Mutating a nanobody against a heavy-metal-associated domain

The target is a heavy-metal-associated domain-containing protein from Paeniroseomonas aquatica.

Target sequence: MATTLVRPLTFPLWEGPSDELSRFSEVGMVAFRIPNMRCGGCARSVTAALRGVAPASEIRVDMERHEVTVEGGADADALAFALRQAGFKGERLAA

Starting nanobody, numbered sequentially rather than by an antibody scheme: DVQLVESGGGLVHPGGSLRLSCAASGRTEYVNEYGWFRQAPGKDREFVAAIRVRRGRTYYADSVQGRFTISRDNDKNSVYLQMNSLKPEDTAVYYCAANEAVFTDFKPEYFDYWGRGTQVTVSS

A model of the two together, with the target as the first chain:
């Protein structure tokens, strides 16, 4: 699943000096604040829950801010549900 | 259930180079980040370098920036640390570590899997 598409906000890949507008965008980056994610064991549980919904996505954890991000277009409502089922309340961060 | 085995440690004179290797086995398809940490006698384990699996981005502690290079061989599930311009203060046991999440900071307690370590000694 992956579309990406073609919006200027997808320039993190190396494209050389050429412009892009490309075709593909990184759509569907989803971020949550999870106040009760306070230790590495919590971060592992959060990651496992999110991986169940988004097995191919990169999942990034910021323990200082108690935040997690999921790239790759997974559905935000499904991610939030998975966090809740694992015992974490994920507050969706505005994009 | 990832196993990590380090090799390549040894004794070297200041200014010399060593290349450490870390062979990963087991359920490595779930690993998203590898790192190297080190622990000098009497000190806490500290971050040295990390590499993300998916995009290959690398990170280094300030004390090794420009001298050490982390790299990864996707086909062999191996991670390497090229250490150049070695100094006596680089003397430590070096540990390979791996994680299923990617953290924005690199504290040892965030890493799920650890190797047994390999000794690096930089001495005249």

All structures and binding outcomes here are computed predictions, not measurements.

Round 1. With Asn32Gln in place, the binder is predicted to bind far better, and this variant becomes the reference, the design that further mutations build on. The starting nanobody has no reliable placement on the target. Now Gln32, in CDR1, hydrogen bonds to the backbone of target Ser57 and Ile59 and rests against target Glu58. Glutamine carries the same amide as asparagine on a longer stem, so the extra reach probably lets it meet that backbone.

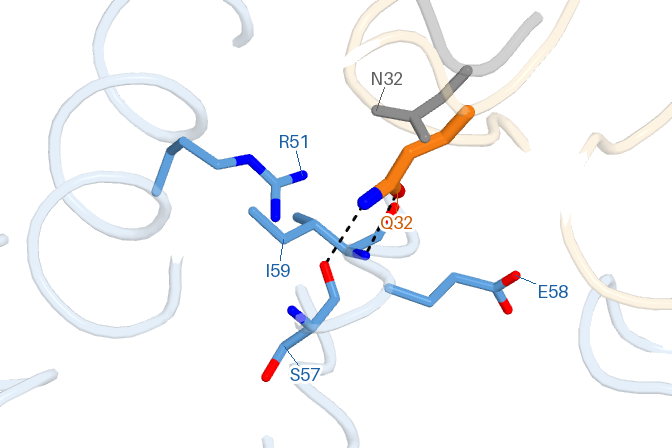
Asn32Gln near target Arg51, Ser57, Glu58 and Ile59, with the old side chain gray, the new one orange and target residues blue. Each close-up shows one of several predicted models, with close polar atoms joined by dashes; the text goes by what most predictions agree on, which may be fewer bonds.

Round 2. Against the reference, the Arg52Leu + Glu100Asn variant loses heavily on predicted affinity. In CDR2, Leu52 removes a positive charge from beside target Arg60 but finds no lasting contact. In CDR3, Asn100 keeps the backbone hydrogen bond to target Arg51. The binder shifts, gaining some contacts while its Thr104 leaves target Asp62. Losing a negative charge near target Arg51 may be costly, though neither mutation is tested alone.

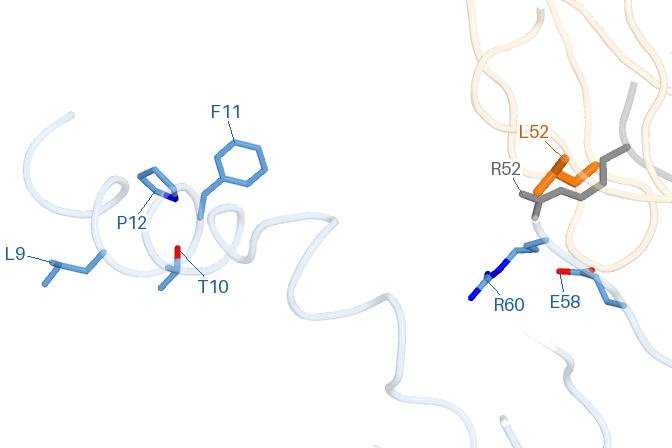
Arg52Leu, with target Phe11, Glu58 and Arg60.

Round 3. Gln32Leu + Arg52Thr + Val102Ile is worth a look, because it impairs predicted binding. Leu32 leans on target Arg51, but its hydrocarbon side chain cannot replace glutamine's hydrogen bonds. Thr52 gains a hydrogen bond to target Glu58. In the shifted complex, CDR3's Ile102 keeps its backbone pairing with target Val61 and loses it with target Ile59. A looser hold on this target strand could explain the decline.

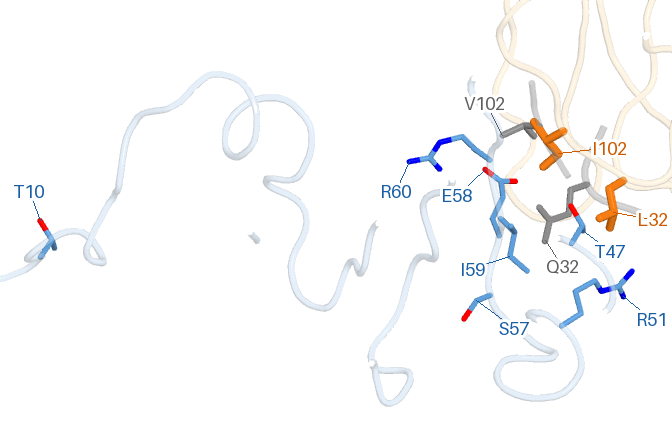
Val102Ile and Gln32Leu, with target Arg51 and Ser57 through Arg60.

Round 4. With Tyr30Ser + Val102Ile, the binder is expected to bind worse. Ile102 behaves like valine, lying against target Glu58 and Arg60 and pairing with the backbone of target Ile59 and Val61. Suspicion therefore falls on CDR1, where Tyr30 lies against target Arg51 and Ser30 has no stable partner. An aromatic ring offers arginine a broad face that serine cannot supply.

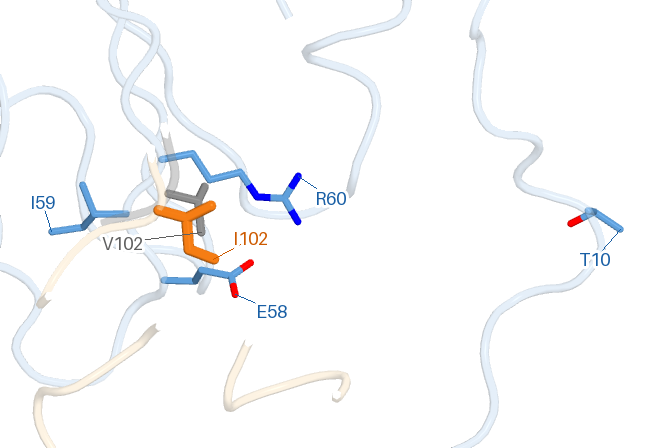
Val102Ile, with target Glu58, Ile59 and Arg60.

Round 5. Compared with the reference, Arg54Asn + Phe103Asp falls far behind on computed affinity, and the binder no longer docks convincingly. In the reference, CDR2's Arg54 touches target Glu58, while CDR3's Phe103 covers target Ala43, Val61 and Met63. Burying a charged aspartate against that hydrophobic patch should be expensive, although Arg54Asn may contribute too.

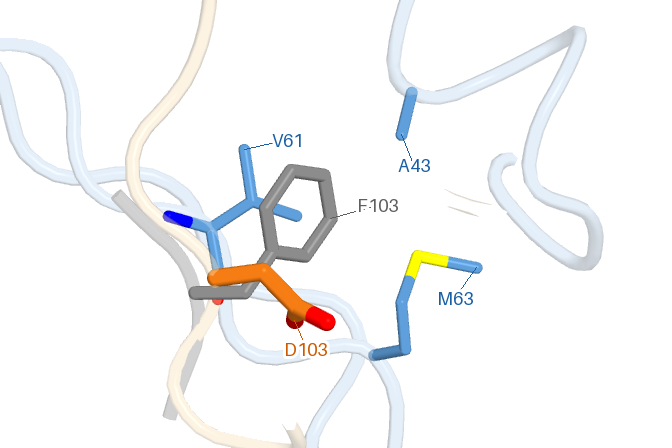
Phe103Asp, with target Ala43, Val61 and Met63.

Round 6. Arg55Leu + Tyr59Asn + Thr104Gly deserves a look, because it sharply weakens modelled binding. Neither CDR2 position, 55 or 59, holds the target steadily before or after. In CDR3, Gly104 preserves backbone pairing with target Val61 but gives up threonine's packing against target Asp62. Glycine may also make the paired segment too flexible, though indirect effects from CDR2 remain possible.

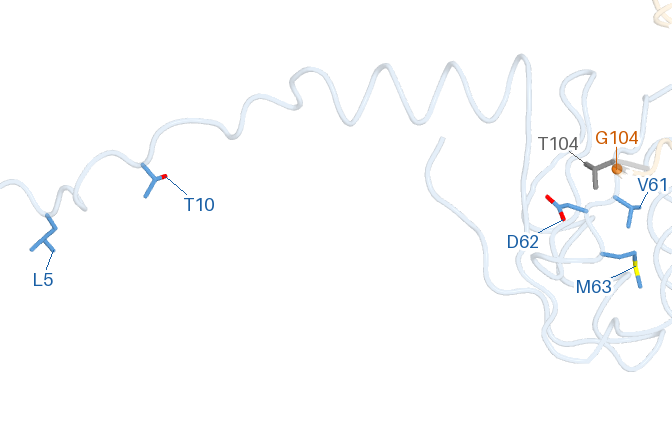
Thr104Gly, with target Val61, Asp62 and Met63.

Round 7. Carrying Tyr59Gln + Tyr110Ile, the binder is predicted to bind less well. Binder position 59 has no lasting contact either way. Tyr110, in CDR3, sits against target Met63, and Ile110 lets go. Methionine packs well with aromatic rings, and the shorter, branched isoleucine may simply not reach. New salt bridges elsewhere, including binder Glu100 to target Arg51, do not make up the difference.

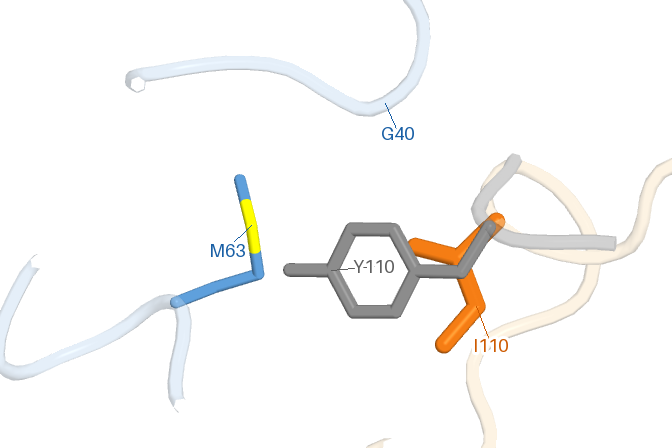
Tyr110Ile, with target Gly40 and Met63.

Round 8. Against the reference, Gln32Leu + Arg52Thr + Phe106His loses on predicted affinity. Leu32 only grazes target Thr47 and Arg51, Thr52 hydrogen bonds to target Glu58, and CDR3 position 106 has no steady contact with either side chain. The binder moves, as in round 3. The shared mutations are the likely cause, with the missing Gln32 hydrogen bonds the simplest explanation.

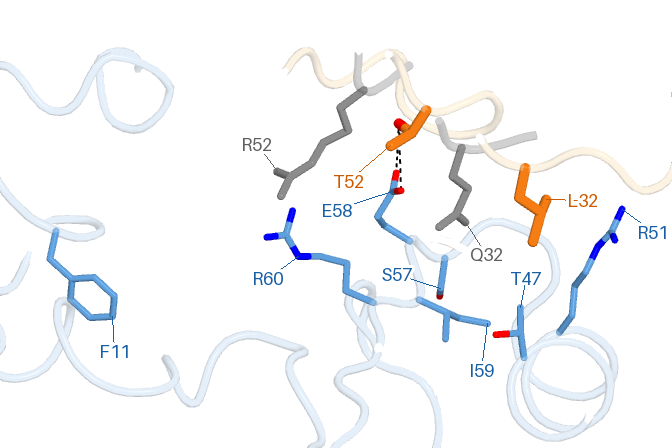
Gln32Leu and Arg52Thr, with target Thr47, Arg51 and Ser57 through Arg60.

Round 9. Tyr30Lys + Tyr110Asn merits attention, because it greatly impairs computed binding. The binder's tyrosines pack against target Arg51 and Met63 respectively, and neither replacement keeps a stable contact. Lys30 also puts a positive charge where its prospective partner is an arginine. Together with rounds 4 and 7, this suggests that both rings provide useful packing.

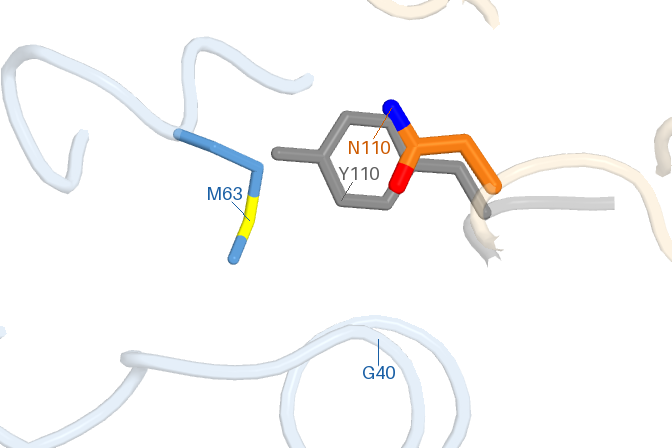
Tyr110Asn, with target Gly40 and Met63.

Round 10. With Gln32Met + Ala101Glu in place, expected binding is much worse, and no dependable complex emerges. Methionine lacks the amide that Gln32 offers to the target backbone. In CDR3, Ala101 sits against target Ile59, where glutamate would add both bulk and charge. Either mutation could be responsible.

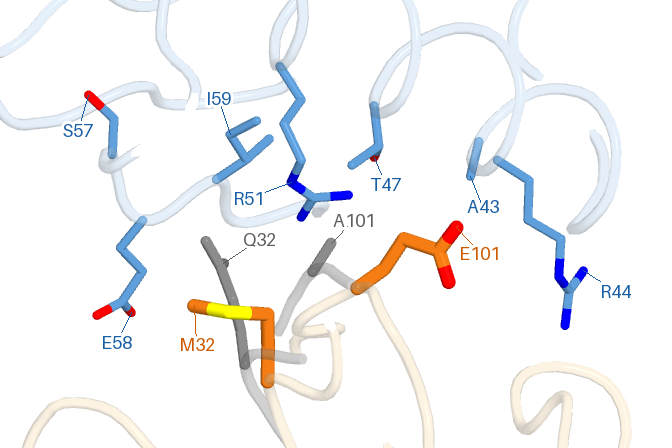
Ala101Glu and Gln32Met, with target Thr47, Arg51, Ser57 and Ile59.

Round 11. Set against the reference, Ala101Lys loses by a wide margin on modelled affinity. This mutation alone is enough to leave the binder without a credible placement. Alanine's methyl group fits against target Ile59, right beside the binder's backbone-paired segment, and a long, charged side chain probably cannot be accommodated there.

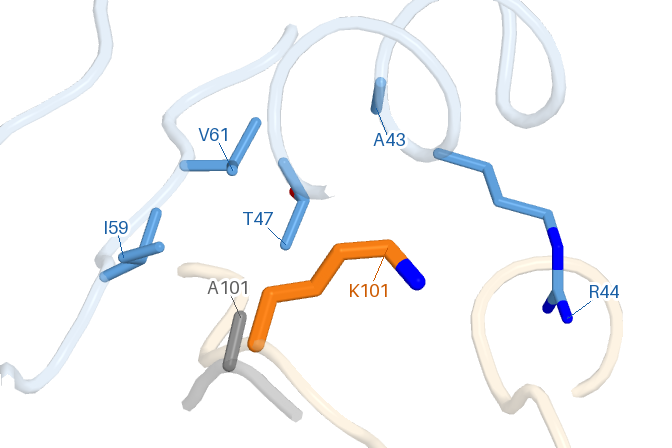
Ala101Lys, with target Ala43, Arg44, Thr47, Ile59 and Val61.

Round 12. Arg52Leu + Val102Arg + Phe103Val is worth examining, because it severely weakens predicted binding. The complex is too uncertain to read new contacts from, but the old ones suggest reasons. Binder Val102 lies against target Arg60, which could repel an incoming arginine. At binder position 103, valine would cover less of target Ala43, Val61 and Met63 than phenylalanine does.

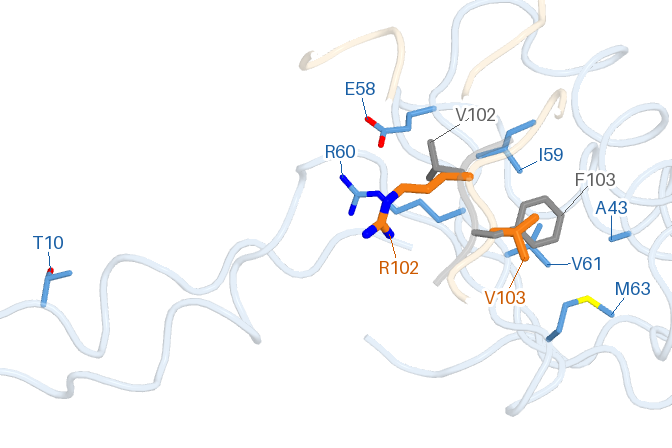
Val102Arg and Phe103Val, with target Ala43, Glu58, Arg60, Val61 and Met63.

Round 13. With Gln32Lys, the binder is predicted to bind worse. Lys32 loses the hydrogen bonds to the backbone of target Ser57 and Ile59 and finds no lasting partner, not even target Glu58. Binder Glu100 gains a salt bridge to target Arg51 without rescuing the result. Length alone seems insufficient at position 32, where glutamine can both donate and accept hydrogen bonds and lysine's side chain can only donate.

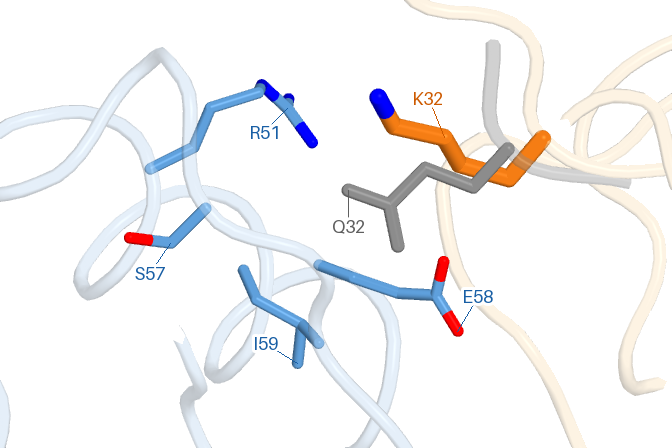
Gln32Lys, with target Arg51, Ser57, Glu58 and Ile59.

Round 14. Relative to the reference, Gln32Arg + Ala101Leu + Tyr110Met loses badly on computed affinity, with no trustworthy binding arrangement. It replaces the amide that bonds to the target backbone, the methyl against target Ile59 and the ring against target Met63. Blame cannot be divided, but acidic, basic and hydrophobic replacements for binder Ala101 have now all accompanied failed docking, which points to a size limit.

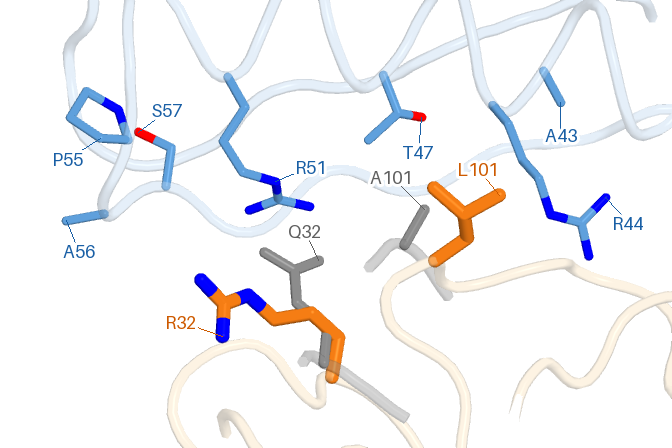
Gln32Arg and Ala101Leu, with target Ala43, Thr47, Arg51 and Ser57.

Round 15. Glu109Thr + Tyr110His is worth a look, because it strongly impairs modelled binding. In CDR3, Glu109 only brushes target Gly40, whereas Thr109 makes a backbone hydrogen bond to target Arg44. His110 still touches target Met63. The contacts do not explain so large a drop, though the smaller, more polar ring or the lost negative charge might matter.

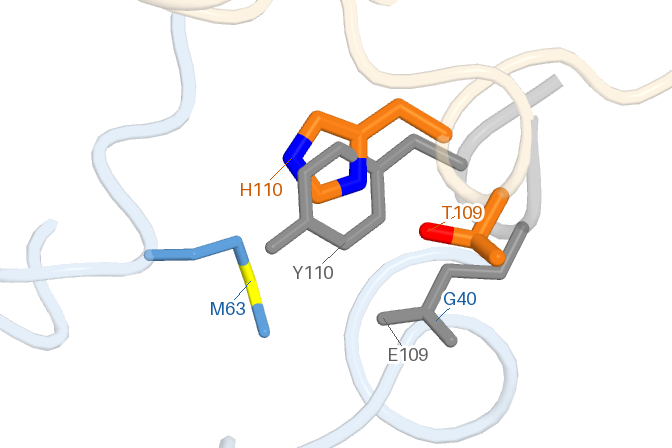
Tyr110His and Glu109Thr, with target Gly40 and Met63.

Round 16. With Arg52Thr + Asp105Glu in place, the binder is predicted to bind better, and both mutations join Gln32 in the reference. Thr52 just skims target Glu58 and removes the positive charge beside target Arg60. In CDR3, Asp105 merely sits near the like-charged target Glu64. The longer Glu105 hydrogen bonds to the backbone of target Met63 and Glu64 and packs against that methionine, despite the nearby negative charges of target Asp62 and Glu64. The binder also shifts, letting its Arg54 bond to the backbone of target Ala56. Reduced repulsion and added reach may both help.

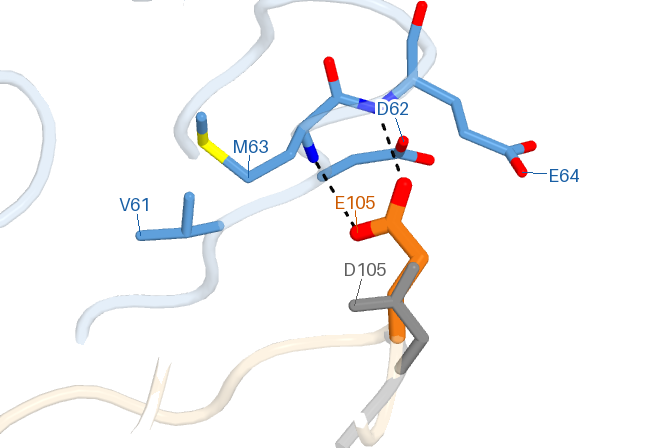
Asp105Glu, with target Val61, Asp62, Met63 and Glu64.

Round 17. Against the updated reference, Asn99Ala + Val102Ile + Phe106His wins on predicted affinity, and all three are carried forward. CDR3 positions 99 and 106 have no stable target contact before or after. Ile102 retains valine's packing and backbone pairing, with a little more hydrophobic surface. Binder Gln32 gains packing against target Ile59, while binder Glu105 loses both its hold on target Met63 and its unfavorable closeness to target Asp62. These mixed changes do not clearly explain the gain. Ile102 and His106 each appeared in losing combinations earlier, so a group's result need not apply to every member.

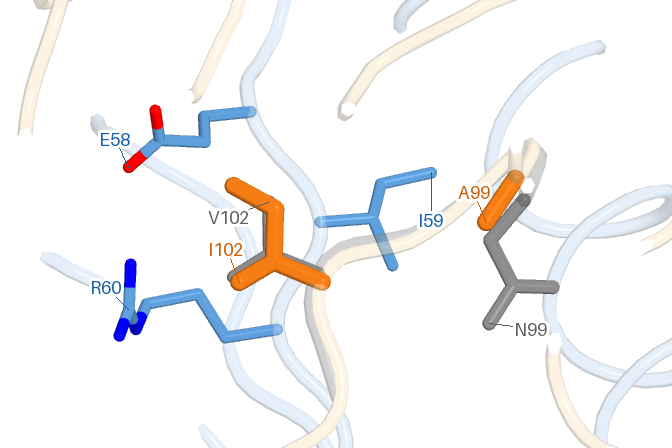
Val102Ile and Asn99Ala, with target Glu58, Ile59 and Arg60.

Round 18. Tyr59Trp + Ile102Phe deserves attention, because it greatly reduces computed binding. In the current reference, binder Tyr59 hydrogen bonds to target Arg60, and Trp59 loses that contact. Phe102 still lies against target Glu58 and Arg60 but no longer pairs with the backbone of target Ile59. CDR1 is disturbed too, with Tyr30 leaving target Arg51. The ring at 102 may be too bulky for close strand pairing, though the tryptophan could share the blame.

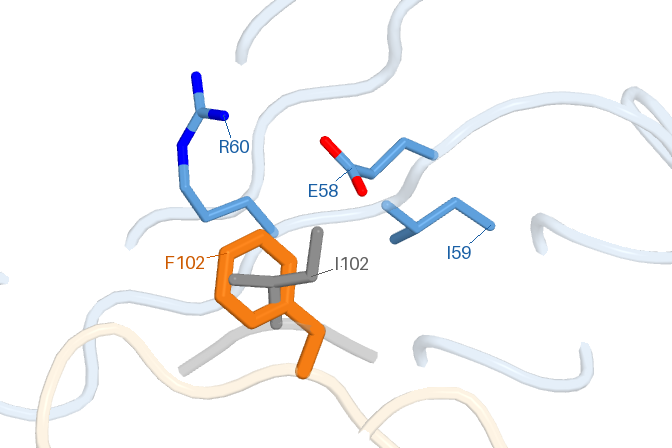
Ile102Phe, with target Glu58, Ile59 and Arg60.

Round 19. With Arg54Tyr + Phe111Tyr, the binder is expected to bind worse. Tyr54 rests against target Arg51 and Ala56, giving up arginine's hydrogen bond to the target Ala56 backbone and its packing against target Glu58. In CDR3, Tyr111 loses phenylalanine's faint contact with target Arg44. The binder shifts, separating its Tyr30 from target Arg51 and its Gln32 from target Ser57. Gln32 finds new partners in target Thr47 and Arg51, but these apparently do not compensate.

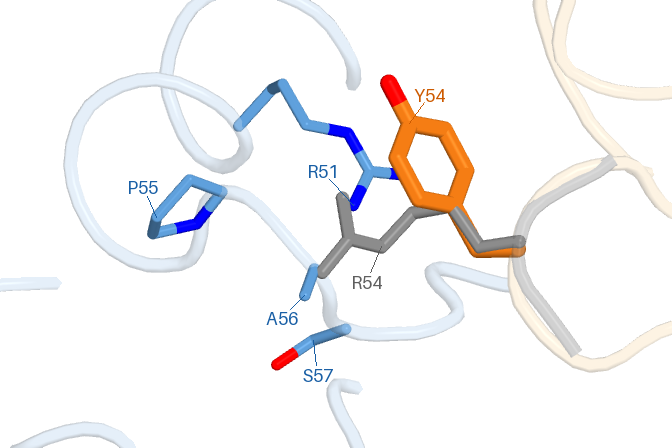
Arg54Tyr, with the old binder laid onto the new pose beside target Arg51, Pro55, Ala56 and Ser57.

The best design overall comes from round 17. It carries Asn32Gln + Arg52Thr + Asn99Ala + Val102Ile + Asp105Glu + Phe106His, has a confidently modelled interface, and is predicted to bind far better than the starting nanobody.

Final sequence: DVQLVESGGGLVHPGGSLRLSCAASGRTEYVQEYGWFRQAPGKDREFVAAITVRRGRTYYADSVQGRFTISRDNDKNSVYLQMNSLKPEDTAVYYCAAAEAIFTEHKPEYFDYWGRGTQVTVSS

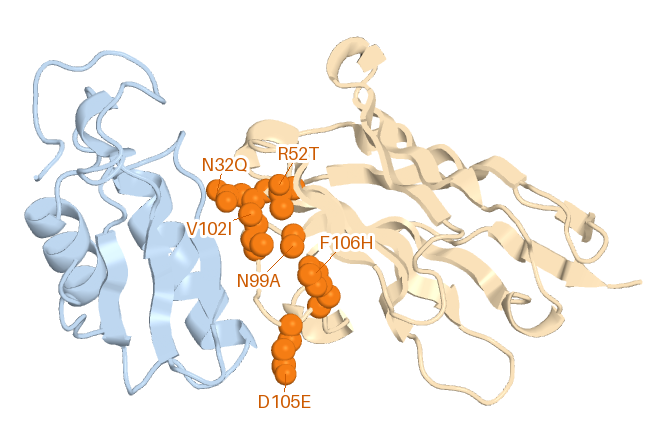
The whole final complex, with the target pale blue, the binder pale orange and side chains that differ from the start as orange spheres.

For this target, the predictions favor a binder whose CDR3 pairs backbone to backbone with the strand containing target Ile59 and Val61. That binder segment does best with a small alanine at 101, a beta-branched isoleucine or valine at 102, phenylalanine at 103 over target Ala43, Val61 and Met63, and threonine at 104 against target Asp62. Glutamine at binder position 32 secures the start of the same strand. The preferences at 32 and 101 have single-mutation support, while the others are inferred from combinations.

Around that core, the predictions favor binder tyrosines at 30 and 110, against target Arg51 and Met63, along with binder Arg54 reaching the backbone of target Ala56 and binder Tyr59 bonding to target Arg60. Binder Thr52 and Glu105 are favored as a pair. The final model also matches charges, with binder Arg55, Glu100 and Asp112 forming salt bridges to target Glu71, Arg51 and Arg44 respectively.

On the binder, the predictions argue against enlarging 101, replacing glutamine at 32, putting an aromatic or charged residue at 102, removing the ring at 103 or using glycine at 104. They also discourage trading the flanking tyrosines for peripheral salt bridges, since several variants gain such a bridge and still lose predicted affinity.